Notes on an antibody Fv against a Chitinophaga DUF5071 domain-containing protein

This site on the DUF5071 domain-containing protein from Chitinophaga mixes carboxylates with basic and aromatic side chains across helices and loops. Covering a charged group costs it its water, so a binder has to offer polar partners in exchange while fitting the surface around it.

Target sequence: MKRYLPKQKLDMEAVEYLQTCNFADIRQDVPALLEWLQDLNWMVGDGIGDYLRPHVNEIKEDILPILLSDDDQWKYGIVICLLYTTTVKLDEAYLPVLQRMAADPVGEEKDWELDEWAEKILRKQV

Starting Fv: VH: EVQLVQSGAEVKKPGASVKVSCKASGYDFTGYSTHWVRQAPGQGLEWMGRINPKNGETNYAQKFQGRVTMTRDTSISTAYMELSRLRSDDTAVYYCARGRFDYWGQGTLVTVSS VL: QSVLTQPPSVSEAPRQRVTISCSGSSSKFRYHNFHWYQQLPGKAPKLLIYYDDKRRAGVSDRFSGSKSGTSASLAISGLQSEDEADYYCAANEGFGLQRVFGGGTKLTVL

The predicted pose of the binder on its target:
């Protein structure tokens, strides 16, 4: 088990160690790290978000499937921790799903208010 | 026209249960969650919980955990809220609302008295 | 246990302007959108303002909303006797779908 992978939602030692790791060395485990953004009430999410936020374009192949899924709470975690808060201009690959969320929210995207969050993200890209 | 029509007023004794229905029309029922909010006489609005009508998943306010059950029947576009072990302080108007809270039912008065 | 605090009542003369405040108890309200409801006696709440400052279709432009930090305001200009009602703010709580309503504000037009 890799030292930077949390063993449970309160494993702050793993999150602190993650901050010292080179991104290239942990890139293969980004999908496992993204799982911790499924519920932002989990303590480990903040530090994982902080670590991944500068790399949102490098990990778009891991993020986009989540945004296209039916897991609207996980989409919210991704949006709040990564896509809205990053200072990096988003890769154009993100635009179609964000445009769909903003114009035509489905299911519980309405309850998570993802149409408004997607609209805010899109305004930043102009 | 979007509508949410609730079942009629009820009078209950302490310890009983009540089940309120909320029939939706004019929109895709499975495309929106249904929320339940109550209002005691002279008091404010209190969120009780919600149900996803597509898969039946629920979230309840902690105050009502163990006493509330929310269900739905998608074949008749109807949501239900059941509150058990009623007390006098459960006397309130019970509202359903769809996700976005842009449309609300008319409310159902539940009176709990000995 | 987040709370949205509103004044219990406000009053103002006809044709004047009133504001109703809504103060969030948690810094997390910075990351949530605020909504405003009007409730007439014996009626269900009616959505007026959503996503901080957007008016629902059919709501008079005398109603406007704003947000600053963890707080929101509803403004009503050109007050009319028909505006007498209870007004509630609301937002989602924490990082979940639980909705918090403010305690409500009774508006009187004198």
């Amino acid at each position: 088990m890799k030292r930077y992978l949390p063993k449970q939602k309160l494993d702050m030692e793993a999150v602190e160690y993650l901050q010292t790791c080179n991104f290239a060395d942990i890139r293969q485990d980004v999908p496992a790290l993204l799982e911790w953004l499924q519920d932002l009430n989990w303590m480990v999410g903040d530090g994982i978000g902080d670590y991944l936020r500068p790399h949102v374009n490098e990990i778009k192949e891991d993020i986009l499937p989540i945004l296209l899924s039916d897991d609207d709470q996980w989409k919210y975690g991704i949006v709040i921790c990564l896509l809205y808060t990053t200072t990096v201009k988003l890769d154009e690959a993100y635009l179609p799903v964000l445009q769909r969320m903003a114009a035509d929210p489905v299911g519980e995207e309405k309850d998570w208010e993802l149409d408004e969050w997607a609209e805010k993200i899109l305004r930043k890209q102009v | 026209e979007v509508q949410l029509v609730q079942s009629g007023a009820e009078v209950k004794k302490p310890g009983a249960s009540v089940k309120v229905s909320c029939k939706a029309s004019g929109y895709d029922f499975t495309g929106y969650s249904t929320h339940w909010v109550r209002q005691a006489p002279g008091q404010g609005l209190e969120w009780m919980g919600r149900i996803n009508p597509k898969n039946g998943e629920t979230n309840y306010a902690q105050k009502f955990q163990g006493r509330v059950t929310m269900t739905r029947d998608t074949s008749i576009s109807t949501a239900y809220m059941e509150l058990s072990r009623l007390r006098s302080d459960d006397t309130a108007v019970y509202y359903c609302a769809r996700g976005r809270f842009d449309y609300w039912g008319q409310g159902t008065l539940v009176t709990v008295s000995s | 246990q987040s709370v949205l605090t509103q004044p219990p009542s406000v009053s103002e003369a006809p044709r004047q302007r009133v504001t109703i405040s809504c103060s969030g108890s948690s810094s997390k309200f910075r990351y949530h959108n605020f909504h405003w409801y009007q409730q007439l006696p014996g009626k269900a709440p009616k959505l007026l303002i959503y996503y901080d400052d957007k008016r629902r279709a059919g709501v008079s432009d005398r109603f406007s909303g704003s947000k600053s930090g963890t707080s929101a305001s509803l403004a009503i200009s050109g007050l009319q006797s028909e505006d007498e009602a209870d007004y509630y703010c609301a937002a989602n709580e924490g990082f979940g779908l639980q909705r918090v309503f403010g305690g409500g504000t009774k508006l009187t037009v004198l």

All structures and changes in binding described here are computed predictions, and none is measured. Numbering runs sequentially along each chain and follows no antibody scheme. Each mutant is made from and compared with the incumbent, the best design so far.

Mutant 1 is heavy-chain S33P + light-chain Y51I + D52E. The serine hydrogen-bonds to target D111, and the aspartate grazes target K120. The tyrosine lies against target E113, D115 and E116, hydrogen-bonding to D115. As long as these changes are included, the binder is predicted to underperform the incumbent by far. No reliable pose emerges, though removing hydroxyls that serve carboxylates is a plausible cost.

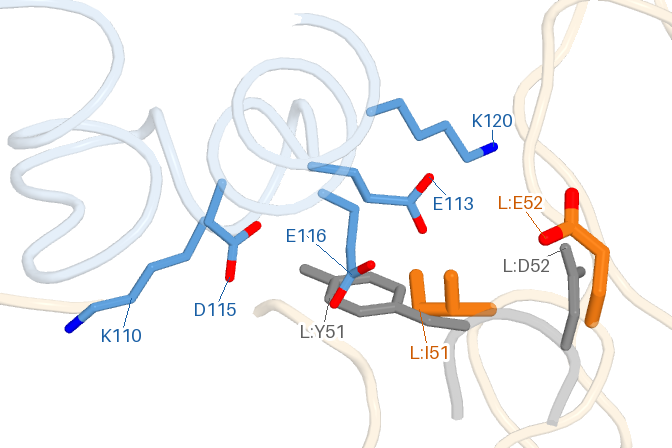
Light-chain Y51I + D52E near target E113, D115, E116 and K120, with old side chains gray, new ones orange and target residues blue. Dashes in these pictures mark polar contacts in a single prediction; only those that persist from model to model count as bonds in the text.

Mutant 2 is heavy-chain G31P + N52S + light-chain Y51I. The glycine backbone hydrogen-bonds to target K110, the asparagine rests on target E108, and the tyrosine bonds to target D115. Applied to the incumbent, the set strongly disfavors predicted binding. The pose shifts: serine bonds to target E108, but proline only brushes target G107 and isoleucine moves to target E116 and K120. Losing the glycine and tyrosine hydrogen bonds probably contributes.

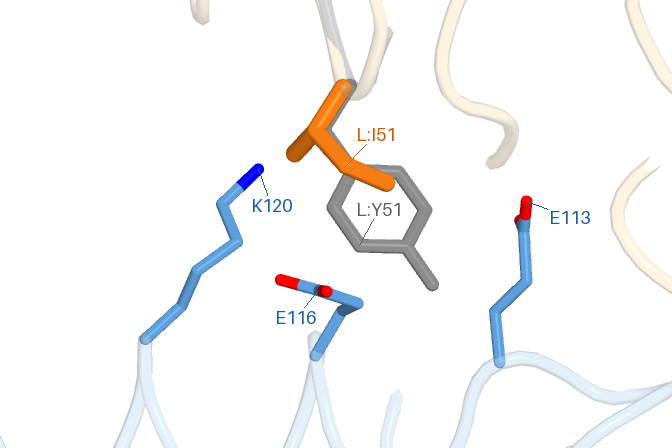
Light-chain Y51I near target E113, E116 and K120, with the old binder laid onto the new pose.

Mutant 3 is heavy-chain R50Y + G99N + light-chain H35L. The arginine forms a salt bridge with target E108, the glycine skims target D111, and the histidine hydrogen-bonds to target E113. Provided these changes are present, the binder's hold is expected to loosen sharply. The complex cannot be modelled with confidence, but the two glutamates may be left short of partners.

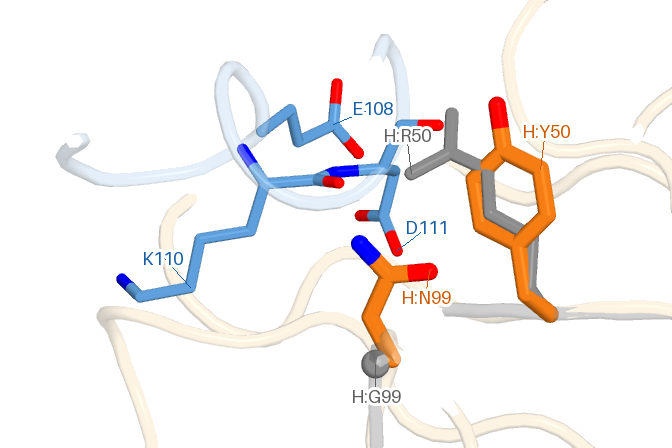
Heavy-chain R50Y + G99N, laid onto the incumbent's pose, near target E108, K110 and D111.

Mutant 4 is heavy-chain G99D + light-chain F95I + L97P. The glycine sits by target D111, the phenylalanine meets target L40, and the leucine covers target D111 and W112. For this variant, predicted binding strength shrinks greatly. Its placement is uncertain. A carboxylate beside target D111 could be repelled, and proline could distort CDR-L3.

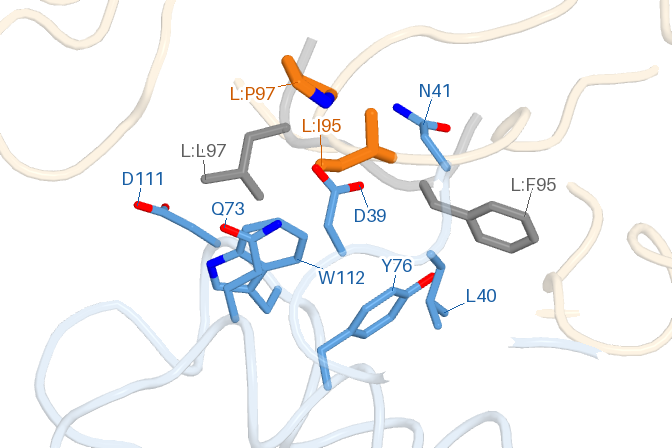
Light-chain F95I + L97P near target L40, N41, D111 and W112.

Mutant 5 is heavy-chain S33M + R100N + light-chain N33R + R99H. In that order, the old residues bond to target D111, pair with D115, bond to E113 and pair with E113. With these changes included, the binder is predicted to fall far behind the incumbent. There is no dependable pose to inspect, but replacing so many carboxylate partners together is probably costly.

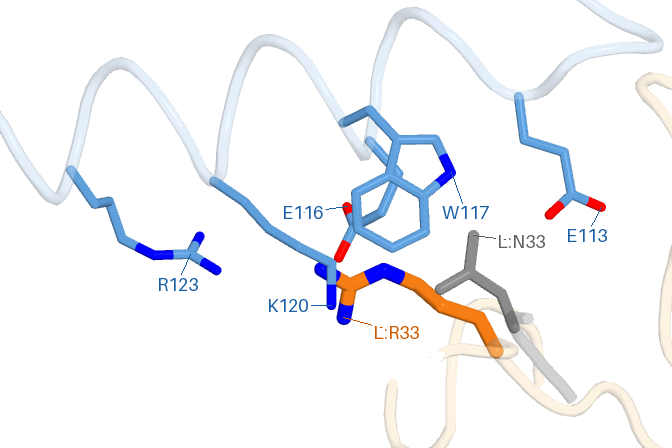
Light-chain N33R, laid onto the incumbent's pose, near target E113, E116, W117 and K120.

Mutant 6 is heavy-chain R100Y + light-chain H35K + G96L. The arginine lies along target K110 and pairs with target D115, the histidine bonds to target E113, and the glycine grazes target W112. Applied to the incumbent, these changes heavily disfavor modelled binding. Lysine takes over the salt bridge to target E113 from light-chain R99, and leucine adds little. Tyrosine hydrogen-bonds to target D115, likely a poor substitute for a positive charge.

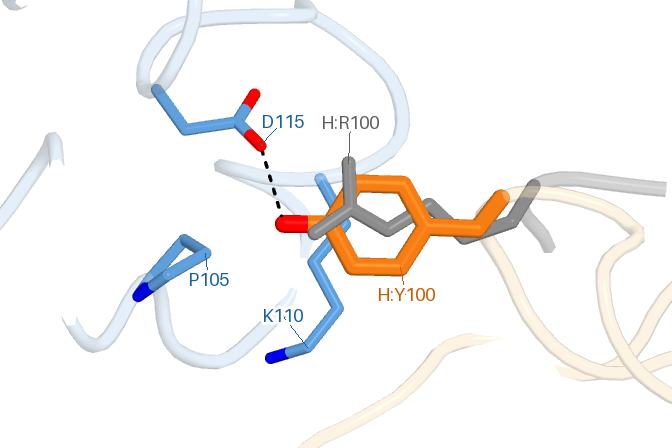
Heavy-chain R100Y near target P105, K110 and D115.

Mutant 7 is light-chain N92T + F95S + L97F, all in CDR-L3. The asparagine bonds to the backbone of target D111, the phenylalanine touches target L40, and the leucine covers target D111 and W112. Provided the trio is present, the predicted hold loosens. Serine bonds to target N41 and the new phenylalanine also reaches target E108, while threonine makes only glancing contact. The gains apparently do not repay a poorly engaged threonine and the lost packing on target L40.

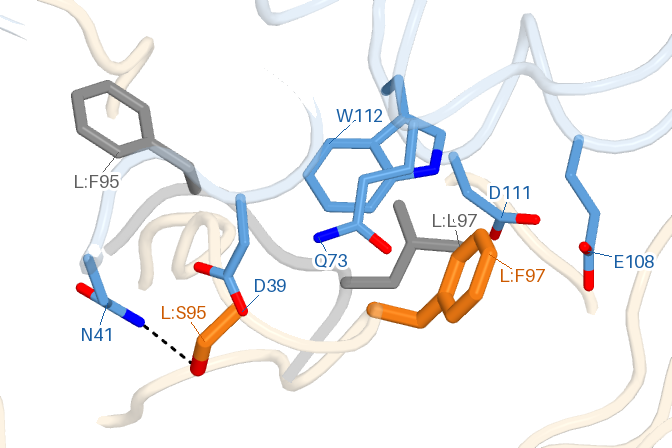
Light-chain F95S + L97F near target N41, E108, D111 and W112, with the old binder laid onto the new pose.

Mutant 8 is light-chain Y31L + Y51L + N92T. The first tyrosine skims target Y76 and W117, the second bonds to target D115, and the asparagine bonds to the target D111 backbone. For this variant, computed binding strength drops steeply. The pose shifts, putting light-chain L31 on target D46 and leaving threonine without a steady partner. Light-chain L51 cannot hydrogen-bond to target D115, a possible cause shared with the isoleucine mutants.

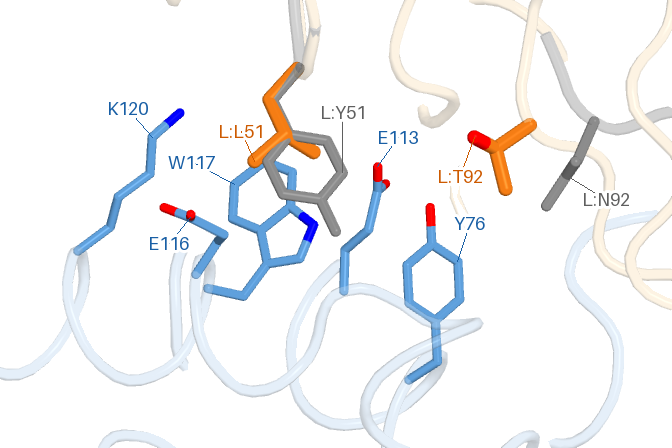
Light-chain Y51L + N92T near target Y76, E113, E116 and W117, with the old binder laid onto the new pose.

Mutant 9 is heavy-chain G31T + S33Y + H35S + light-chain L97M. The glycine bonds to target K110, the serine and histidine bond to target D111, and the leucine covers target D111 and W112. As long as it carries these changes, the binder is expected to trail the incumbent badly. No trustworthy pose results. Tyrosine may be too bulky for the serine's place beside target D111.

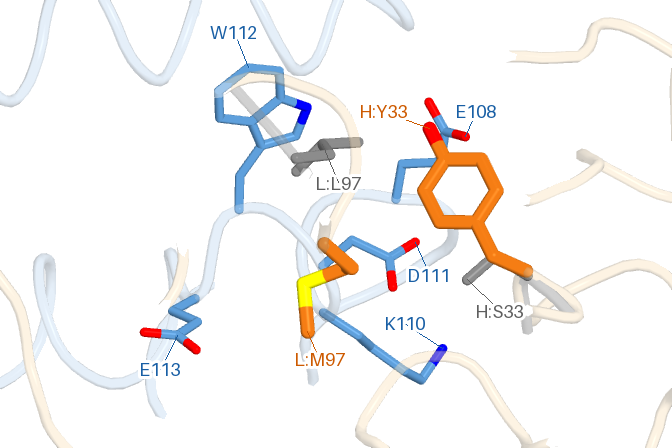
Heavy-chain S33Y + light-chain L97M, laid onto the incumbent's pose, near target E108, D111 and W112.

Mutant 10 is heavy-chain R100K + light-chain N92K + G94R. The arginine pairs with target D115, the asparagine bonds to the target D111 backbone, and the glycine has no lasting contact. Applied to the incumbent, the set favors predicted binding, and all three changes are carried forward. Heavy-chain K100 keeps the salt bridge. Light-chain K92 lies against target Y76 and W112, and both it and the light-chain R94 backbone hydrogen-bond to that tyrosine. Light-chain Y31 gains packing on target T85 and W117. Engaging these aromatics plausibly outweighs the lost bridge from light-chain R99 to target E113, though no single change can be credited.

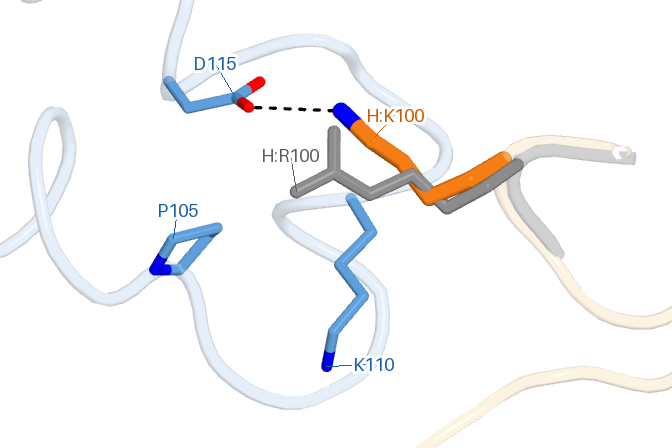
Heavy-chain R100K near target P105, K110 and D115.

Mutant 11 is heavy-chain K100H + light-chain H35Y + K92Y + R94Y. The heavy-chain lysine pairs with target D115, the histidine bonds to target E113, and the other two bond to target Y76. Provided these changes are present, the modelled hold loosens greatly. Light-chain Y35 still bonds to target E113, but the bridge to target D115 and the hydrogen bonds to target Y76 disappear, which likely explains much of the decline.

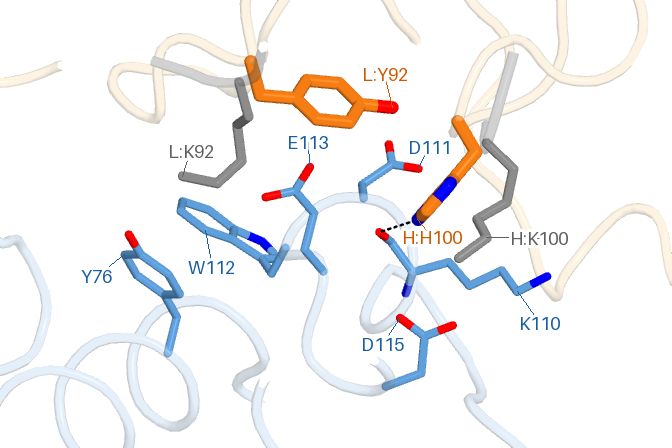
Heavy-chain K100H + light-chain K92Y near target Y76, K110, E113 and D115.

Mutant 12 is heavy-chain K100R + light-chain Y31H + K54N + K92N. The tyrosine rests on target Y84, T85 and W117. The lysines, in order, pair with target D115, pair with target E116 and E119, and bond to target Y76. For this variant, predicted binding strength shrinks severely, and the pose is unresolved. Two changes restore starting residues and may undo the earlier gain, while the others probably sacrifice packing and charge pairing.

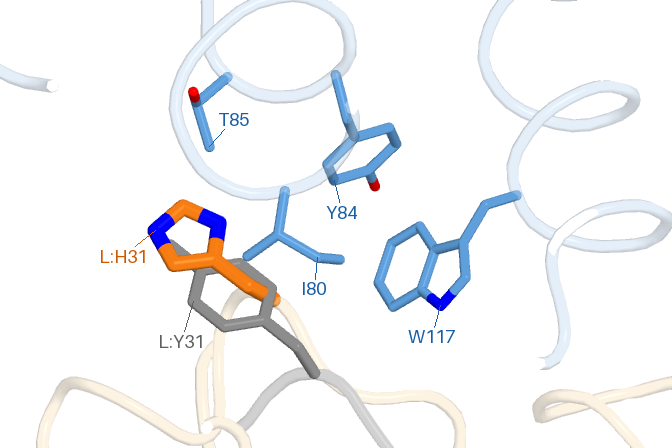
Light-chain Y31H near target I80, Y84, T85 and W117.

Mutant 13 is heavy-chain G99V + light-chain R30W + Y31L + R94P. The glycine grazes target D111, light-chain R30 has no steady contact, the tyrosine covers target Y84, T85 and W117, and the light-chain R94 backbone bonds to target Y76. As long as these changes are included, the binder is predicted to outbind the incumbent, and all four are carried forward. Tryptophan takes over the tyrosine's patch, leucine settles on target I80 and W117, and proline keeps the backbone bond. Valine fits against target K110 and D111, and that aspartate trades heavy-chain H35 for a salt bridge with heavy-chain R50. Broader nonpolar packing is the likely benefit. Light-chain Y31L also appears in mutant 8, so its value may depend on its neighbours.

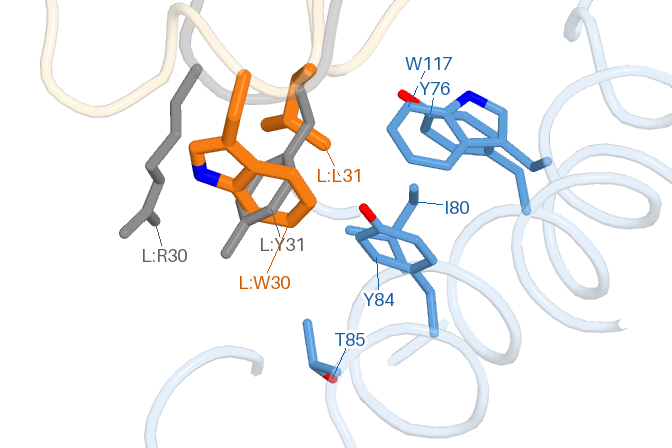
Light-chain R30W + Y31L near target I80, Y84, T85 and W117.

Mutant 14 is heavy-chain K100V + light-chain N33R + D52N. The lysine pairs with target D115, the asparagine bonds to target E113, and the aspartate brushes target K120. Applied to the incumbent, the set strongly disfavors computed binding. The Fv adopts a different pose, with the new arginine against target M43 and paired with target D46. Removing partners of target D115 and E113 probably destabilizes the earlier arrangement.

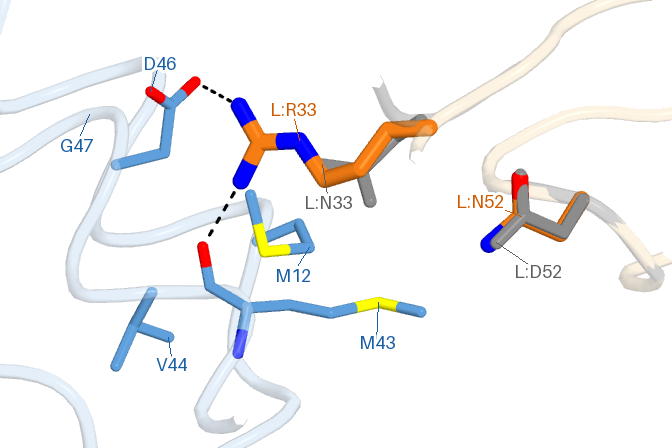
Light-chain N33R + D52N near target M43 and D46, with the old binder laid onto the new pose.

The best design is mutant 13, which has a confidently modelled interface and is predicted to bind far better than the start. It carries heavy-chain G99V + R100K + light-chain R30W + Y31L + N92K + G94P.

Final Fv: VH: EVQLVQSGAEVKKPGASVKVSCKASGYDFTGYSTHWVRQAPGQGLEWMGRINPKNGETNYAQKFQGRVTMTRDTSISTAYMELSRLRSDDTAVYYCARVKFDYWGQGTLVTVSS VL: QSVLTQPPSVSEAPRQRVTISCSGSSSKFWLHNFHWYQQLPGKAPKLLIYYDDKRRAGVSDRFSGSKSGTSASLAISGLQSEDEADYYCAAKEPFGLQRVFGGGTKLTVL

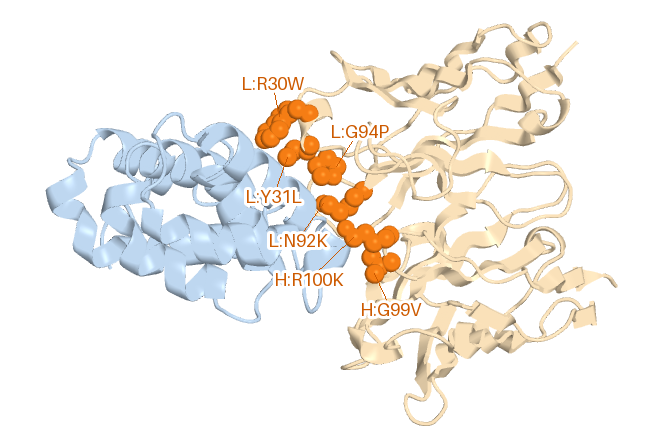
The whole final complex, with the target pale blue, the binder pale orange and side chains that differ from the start as orange spheres.

The predictions favor a binder that meets the target's carboxylates with positive charges and hydrogen-bond donors. Heavy-chain R50 and S33 serve target E108 and D111, and lysine or arginine at heavy-chain 100 joins light-chain Y51 at target D115. Light-chain N33 and H35 bond to target E113, and light-chain K54 pairs with target E116.

Around this polar core they favor close packing: light-chain W30 and L31 over target I80, Y84, T85 and W117, light-chain K92 and the P94 backbone at target Y76, light-chain F95 and L97 on target L40 and W112, and a compact nonpolar valine at heavy-chain 99. Because the changes come in groups, each preference is an inference. The predictions argue against removing the charge at heavy-chain 100, and against aliphatic residues at light-chain 51, arginine at light-chain 33, polar residues at heavy-chain 99, and proline or added bulk at heavy-chain 31 and 33.